# Shaping a nanobody against an anti-sigma factor antagonist

The target is an anti-sigma factor antagonist from Petrotogaceae.

Target sequence: MDFTVDFSEKDSYYLIKVEGEIDAYHSATFKQKVKEKFAEPKFTKFVIDMSAVSYIDSAGLGAVVSLLKEARNLNKELVLAGLQSQVRKIFEMTKLDKIVKIVDTVEEA

Starting nanobody, numbered sequentially along the chain: QLQLVESGGGLVQAGGSMRLSCAASRNIEFLLMGWHRQAPGKQRELVASIILRLTSYADSVKGRFTISRDNTKNTVYLQMNSLKVEDTAVYYCAAEDLREIEYYWGQGTQVTVSS

The predicted pose of the binder on its target:
């Protein structure tokens, strides 16, 4: 499966669509591409659509936490949407669901 | 508030093995622990990481390196087998407290692989 990160601008937030596996191979690219978008001044809200993310490992979790830290430092809001059940369980097991906003769909962000 | 001390680095022949240790000053059970490395002239890169039972490895080390942890000793290990000259780097232990979003780094230990 190809790994992709696509950006789009919505009415009041930036949408970041991620597809594939967020693992050691892809996590640096994922982190870099999202961090670059944090510099955009128009909106403070960033929604990461993870509905096409099939797998995440400990490197991927580290990338998510790094992005959350960056967002907090810049007074930006980061929301994760559409986590598949196996990915959601990892967030629950690691307690990341308690510190990052997770919603079922992008529309709920 | 967290100190990390690496040990076990040094000089080793290509094809050989080495184990790095990282002792933490407090409990590591819920920390994301990792090993990073920085070769001369290159950016620091993630080598391996572990949290609970979940691990991750760089493609360049898969099958050769194994990360493990002993929570009773507050220690994380990197077992490096089938070492190559390109594995030469300073290896840094890192810890990430996901609940506090805090990052901690050790001072690093040199690993030199000679042909």
């Amino acid at each position: 499966m190809d790994f992709t990160v696509d950006f789009s601008e919505k009415d009041s937030y930036y949408l970041i669509k991620v597809e594939g596996e967020i693992d050691a191979y892809h996590s640096a690219t994922f982190k870099q591409k999202v961090k670059e978008k944090f510099a955009e001044p128009k909106f403070t809200k960033f929604v990461i659509d993870m509905s096409a993310v099939s797998y995440i490992d400990s490197a991927g979790l580290g990338a998510v936490v790094s992005l959350l830290k960056e967002a907090r430092n810049l007074n930006k809001e980061l929301v994760l949407a559409g986590l598949q059940s196996q990915v959601r369980k990892i967030f629950e097991m690691t307690k990341l669901d308690k510190i990052v906003k997770i919603v079922d769909t992008v529309e709920e962000a | 508030q967290l100190q990390l001390v690496e040990s076990g680095g040094g000089l080793v022949q290509a094809g050989g093995s080495m184990r790095l240790s990282c002792a933490a000053s407090r409990n590591i059970e819920f920390l994301l622990m990792g090993w990073h490395r920085q070769a001369p002239g290159k950016q620091r890169e993630l080598v391996a990481s572990i949290i609970l039972r979940l691990t991750s490895y760089a493609d360049s080390v898969k099958g050769r390196f194994t990360i493990s942890r002993d929570n009773t000793k507050n220690t994380v290990y990197l077992q490096m087998n089938s070492l190559k000259v390109e594995d030469t780097a300073v290896y840094y232990c890192a810890a990430e407290d996901l609940r506090e979003i805090e990052y901690y780094w050790g001072q690093g230990t040199q690993v030199t692989v000679s042909s």

Every structure here is a computed model, and every binding outcome is a prediction rather than a measurement.

## The CDR2 and CDR3 contacts

What does I51A+R53K do in the binder's CDR2?

Result: The pair is predicted to be neutral, so the start remains the current lead. Alanine gives up I51's packing on target T94, and lysine loses R53's faint contact with target M93. Binder L52 picks up T94, which may compensate.

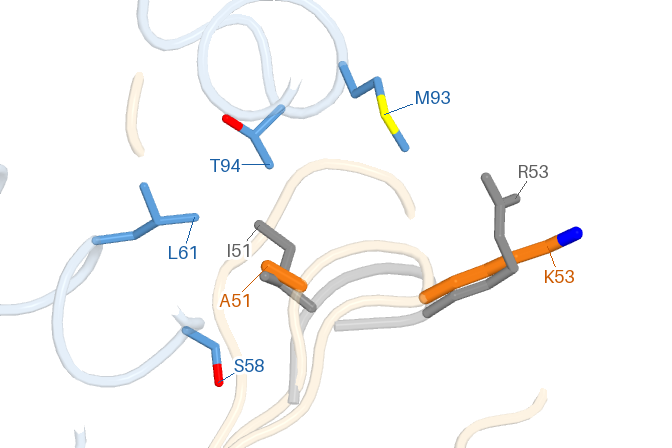
I51A+R53K near target S58, M93 and T94, with old side chains gray, new ones orange and target residues blue. In every panel, a dashed line is a polar contact in that particular model; the text counts only contacts that most of the models share.

How does S56Y+I101L fare, with one edit in CDR2 and one in CDR3?

Result: It ranks far lower. In the current lead, S56 hydrogen-bonds to target D57 and, through its backbone, to S58, while binder I101 rests against target V65, L68, K69, R72 and I99. The variant cannot be placed reliably, so its contacts are unknown.

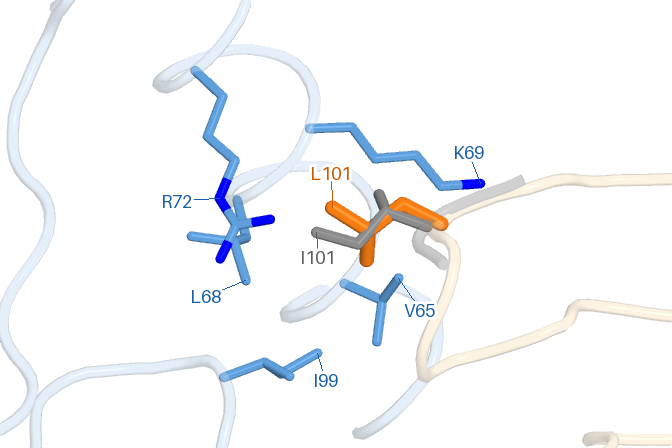
I101L beside target V65, L68, K69, R72 and I99.

What about methionine at both positions, S56M+I101M?

Result: This variant is predicted to bind more weakly, and its placement is uncertain. Methionine is flexible, but it is longer than serine and lacks the hydroxyl that suits target D57. Either edit could contribute.

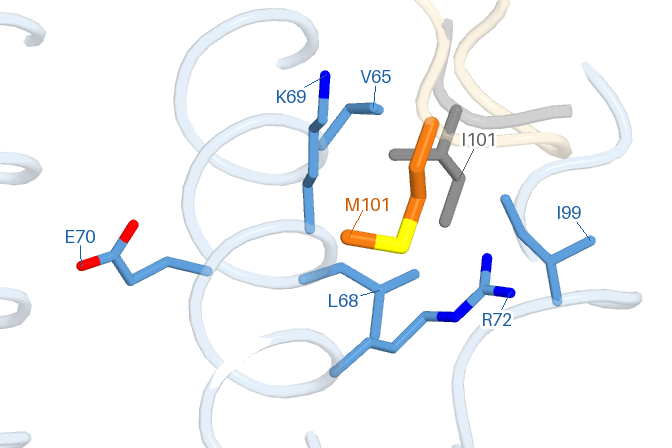
I101M, overlaid on the earlier pose, near target V65, L68 and K69.

What happens when S49K+Y103D introduces two charges?

Result: The edits are expected to hurt. Binder S49 normally hydrogen-bonds to target S58, while binder Y103 bonds to the backbone of target S66 and leans on K69. No dependable pose emerges, though lysine's length or the missing ring could disturb these contacts.

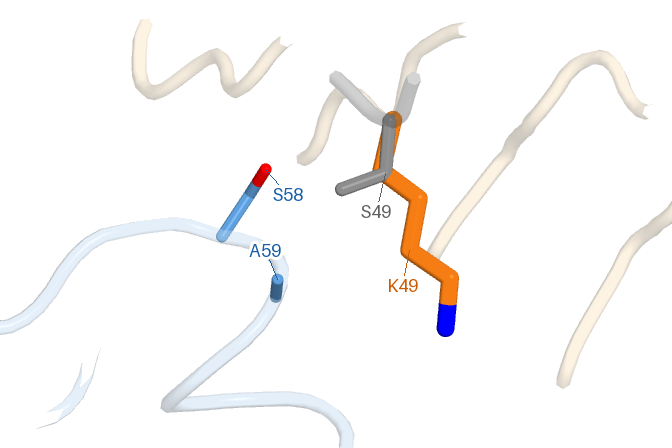
S49K next to target S58 and A59.

Where does L52V+S56Y, entirely within CDR2, rank?

Result: It ranks far lower, without a trustworthy pose. Valine shortens a side chain that lay against target M93. Both variants containing S56Y fall sharply, which suggests that a ring fits poorly beside target D57, S58 and A59.

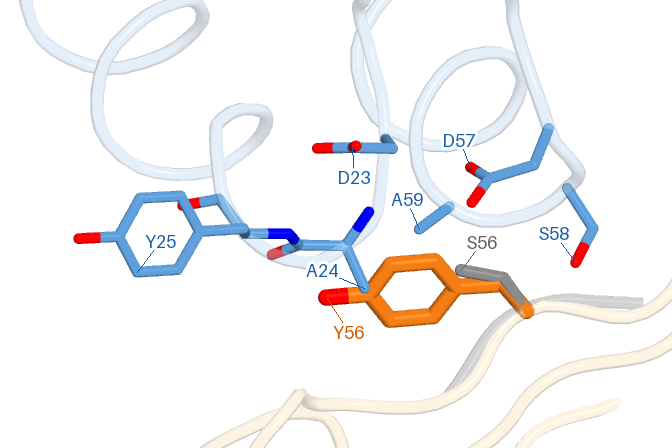
S56Y, overlaid on the earlier pose, near target Y25, D57, S58 and A59.

## CDR3 and the target helices

How does the interface respond to E96L+I101W?

Result: The pair is predicted to be tolerated, with no clear gain, and is not kept. Leucine meets target V65 as glutamate did. Tryptophan keeps all of I101's partners and adds a backbone hydrogen bond to target K69. Binder Y103 loses its packing on K69, while binder L52 gains target T94.

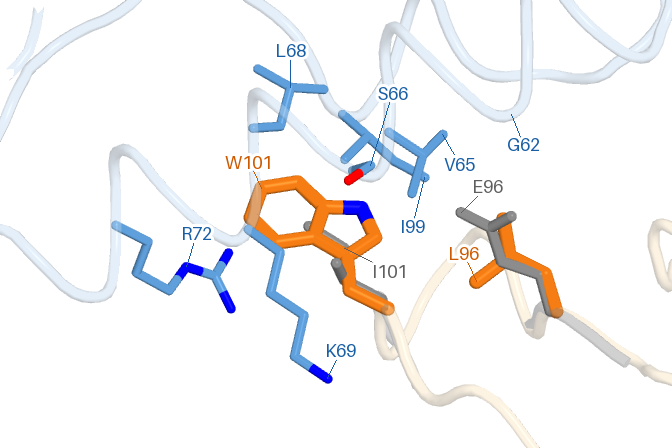
E96L+I101W against target V65, L68, K69, R72 and I99.

What does R99Q do on its own?

Result: The variant is predicted to bind much more tightly and becomes the current lead. Arginine only grazed target I99, whereas glutamine lies against target K95 and hydrogen-bonds to its backbone. Binder L52 also gains target T94. A neutral amide plausibly suits this spot better than a positive charge, given target lysines K95 and K98.

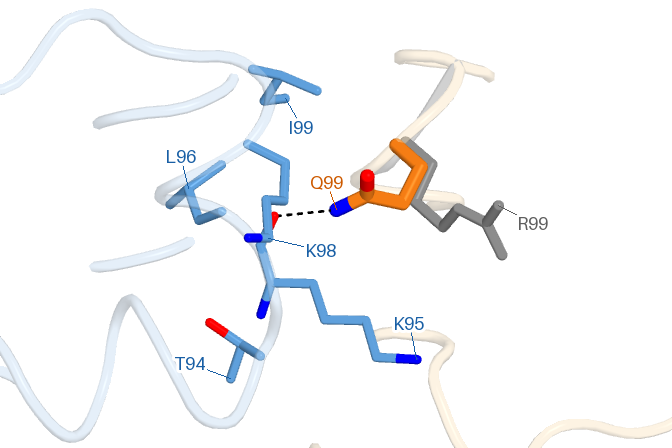
R99Q beside target K95, K98 and I99.

What if S49K+Q99R is applied next?

Result: It is predicted to be strongly deleterious, and the model settles on no reliable pose. The glutamine that bonded to target K95 is gone, as is a serine that bonded to target S58. Undoing R99Q could explain much of the drop, so the lysine's share is unclear.

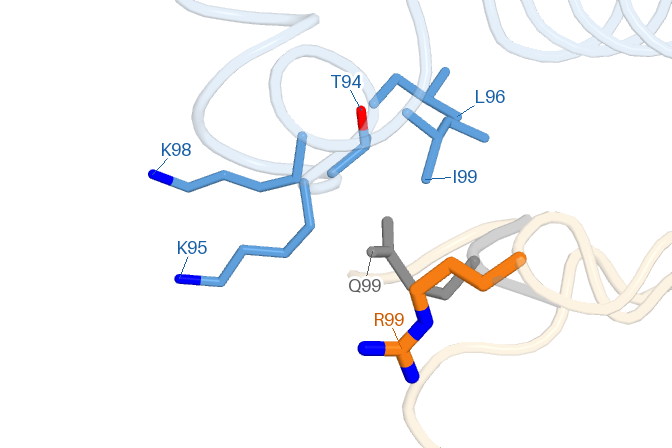
Q99R near target K95, K98 and I99.

How does CDR3 fare with the smaller side chains of E96D+I101T?

Result: Much weaker binding is predicted. Binder E96 only skims target G62 in the current lead, whereas I101 covers the patch around target V65, L68 and I99. The new contacts are uncertain, but small, polar threonine probably covers that greasy surface poorly.

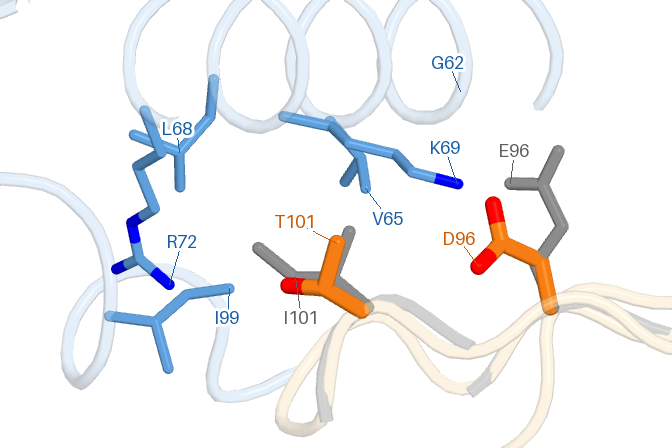
E96D+I101T, overlaid on the earlier pose, near target G62, V65, L68 and I99.

And what of S56Q+I101W?

Result: This pair ranks far lower and cannot be positioned with confidence. Tryptophan was tolerated earlier alongside E96L, so suspicion falls on glutamine, which may be too long for serine's place against target D57 and S58.

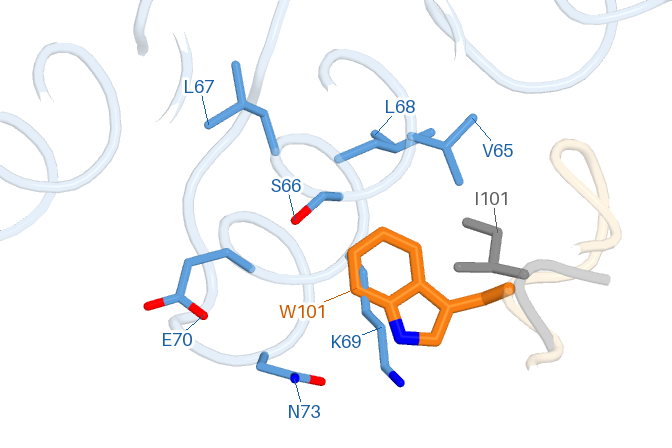
I101W, overlaid on the earlier pose, along target V65, L68 and K69.

## The nonpolar patches

What follows from F30N+L52Y, in CDR1 and CDR2?

Result: The pair is expected to help, and both edits join the current lead. Asparagine drops F30's glancing contacts with target M93 and K95. Tyrosine sits on target M93 and T94 as leucine did, perhaps covering them more fully, though neither edit is tested alone.

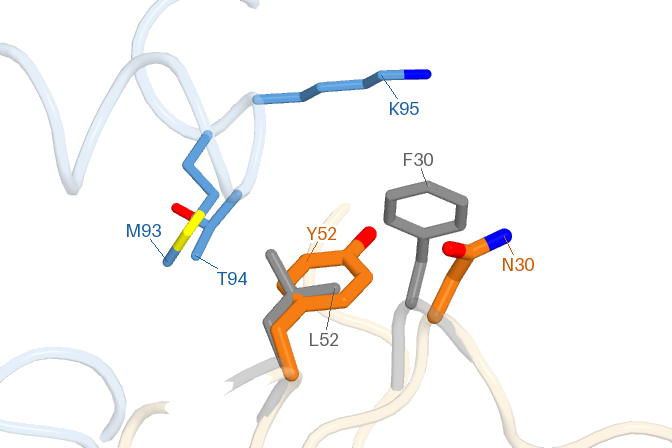
F30N+L52Y around target M93, T94 and K95.

What does I101E do beside target K69 and R72?

Result: It is predicted to be severely damaging. Glutamate forms a salt bridge with target R72 and a backbone hydrogen bond to K69, but isoleucine's packing on target V65, L68, K69 and I99 disappears. Binder Y103 also comes off K69. Nonpolar coverage appears to matter more here than charge pairing.

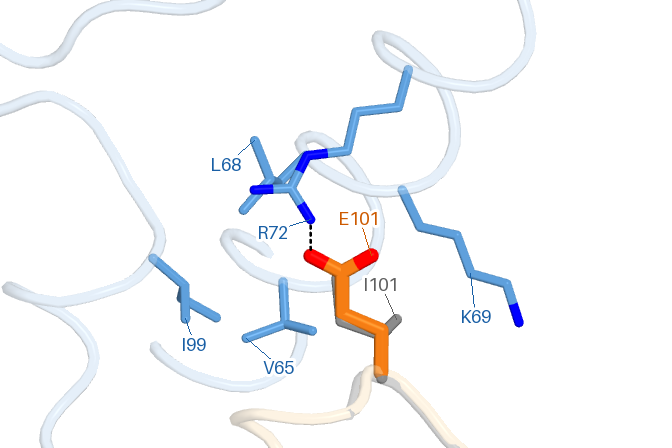
I101E among target V65, L68, K69, R72 and I99.

## CDR2 and its surroundings

Where does L54T+T55R land?

Result: It ranks far lower. Binder L54 spans target D57, S58, L61 and I90, but threonine reaches only D57 and S58. Position 55 stays marginal as arginine, and binder I101 loses target I99. The lost hydrophobic reach is a likely cause.

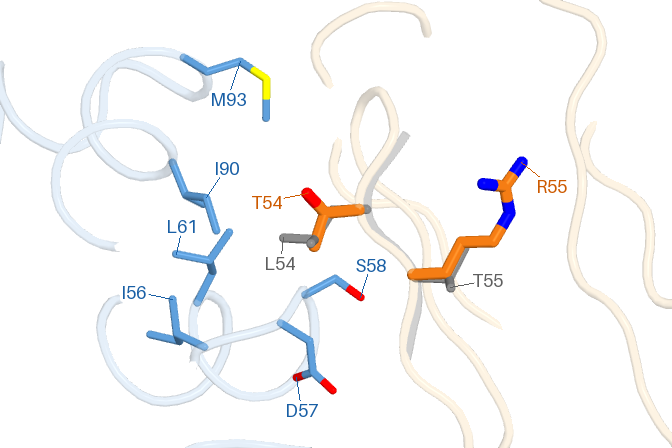
L54T+T55R near target D57, S58, L61 and I90.

What does one added methyl group, S56T, change?

Result: The variant is predicted to bind far more weakly. Threonine still hydrogen-bonds to target D57 and S58, and binder D59 gains a bond to target Y25. However, the binder backbone at 49 and 56 loses its bonds to S58, binder L46 leaves target A59, and binder L54 leaves target I90. The branch seems to unsettle a close fit.

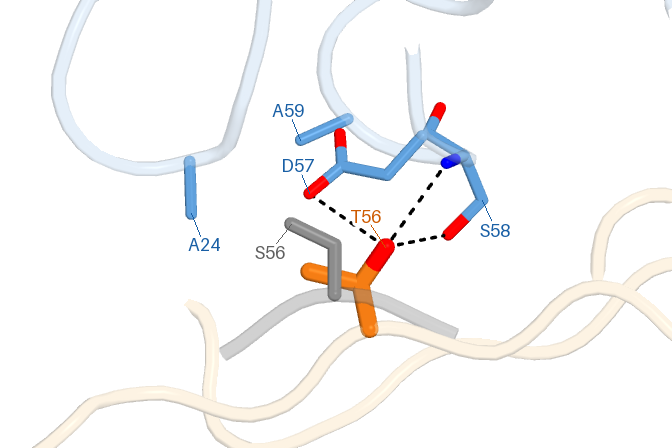
S56T beside target A24, D57, S58 and A59.

How does Y52I+E96H compare?

Result: The edits are expected to hurt badly. Isoleucine keeps target M93 but loses T94. Histidine presses on target V65, which glutamate only brushed, and binder Y103 loses its packing on target K69. Losing the ring at 52 may matter, but so may histidine.

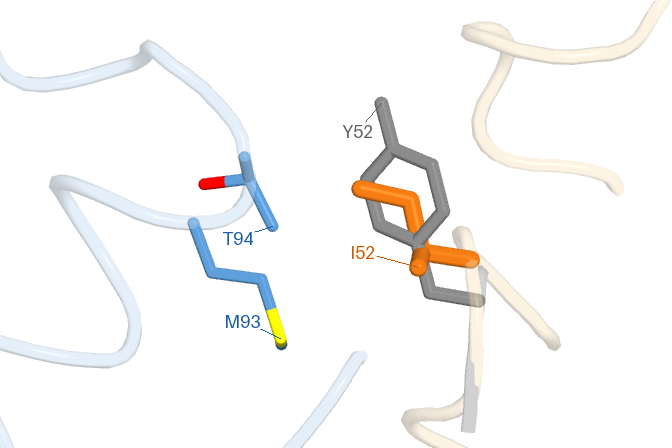
Y52I at target M93 and T94.

What if R53F+E96L swaps two charges for hydrophobic groups?

Result: The ranking hardly moves, and the current lead stays. Phenylalanine settles on target M93 and leucine on target V65, both previously faint contacts. The contacts do not explain why this brings no gain.

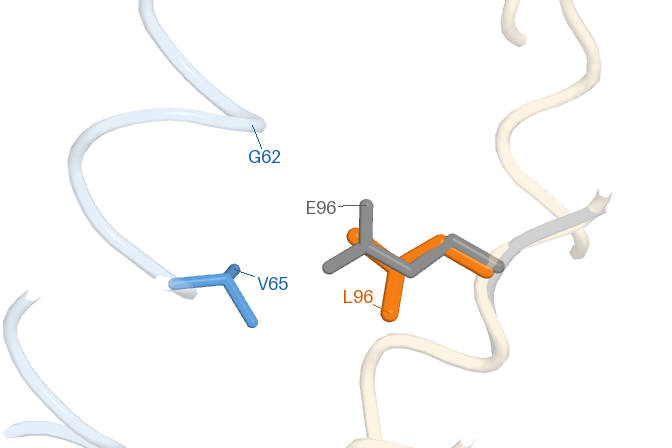
E96L near target G62 and V65.

What comes of S49N+L98I, in CDR2 and CDR3?

Result: The pair is predicted to be beneficial and is carried forward. Asparagine retains serine's bonds to target S58, packs against it, and adds bonds to the backbone of target S58 and A59. Isoleucine meets target V65 and L96 just as leucine did. The richer bonding may be responsible, but the edits are not separated.

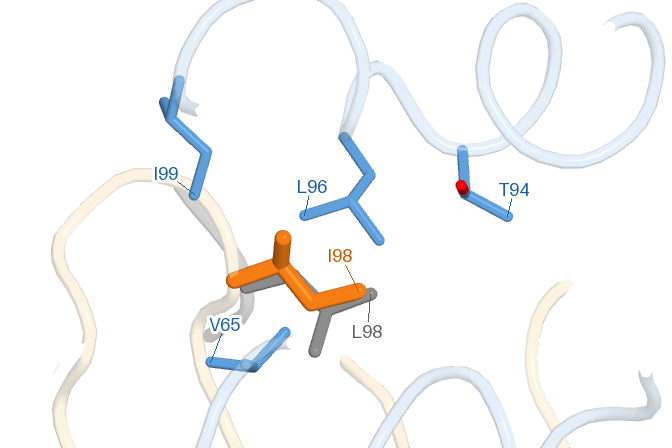
L98I against target V65 and L96.

What is the effect of L32S+Y57F, in CDR1 and CDR2?

Result: Predicted binding is much weaker. Serine loses L32's light touch on target S58 and G62, while position 57 still only grazes target A24. Binder N49 loses its bonds to the target backbone, and binder S56 trades its bond to target D57 for bonds to S58 and A59. One or both of the replaced residues may support this network indirectly.

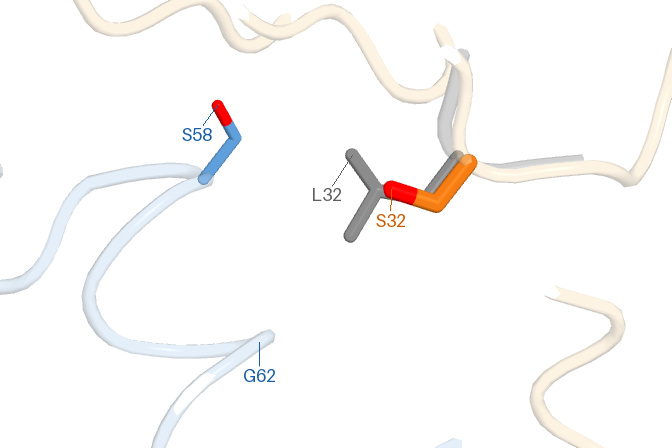
L32S near target S58 and G62.

## The whole interface

The best design carries F30N+S49N+L52Y+L98I+R99Q and ranks far higher than the start, with a confidently modelled interface.

Its sequence: QLQLVESGGGLVQAGGSMRLSCAASRNIENLLMGWHRQAPGKQRELVANIIYRLTSYADSVKGRFTISRDNTKNTVYLQMNSLKVEDTAVYYCAAEDIQEIEYYWGQGTQVTVSS

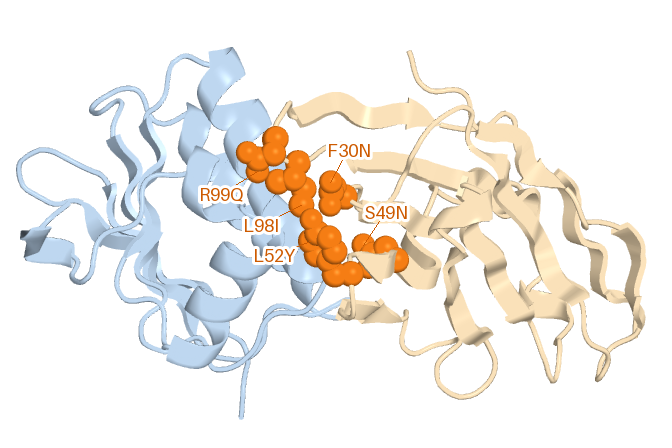
The final complex, with the target pale blue, the binder pale orange and side chains that differ from the start as orange spheres.

Around target D57, S58 and A59, the predictions favor compact hydrogen-bonding residues on the binder: serine at 56, and asparagine or serine at 49. Beside target K95 they favor neutral glutamine at binder position 99, the one gain traced to a single edit.

The target's nonpolar surfaces are predicted to want cover: binder L54 on target L61 and I90, binder Y52 on target M93 and T94, binder I98 on target V65 and L96, and a sizeable hydrophobic residue at binder 101 on target V65, L68 and I99.

The predictions argue against enlarging binder S56, putting glutamate at 101 or returning arginine to 99. Paired edits also caution, less certainly, against lysine at 49, threonine at 54 or 101, and trimming L32 and Y57 together.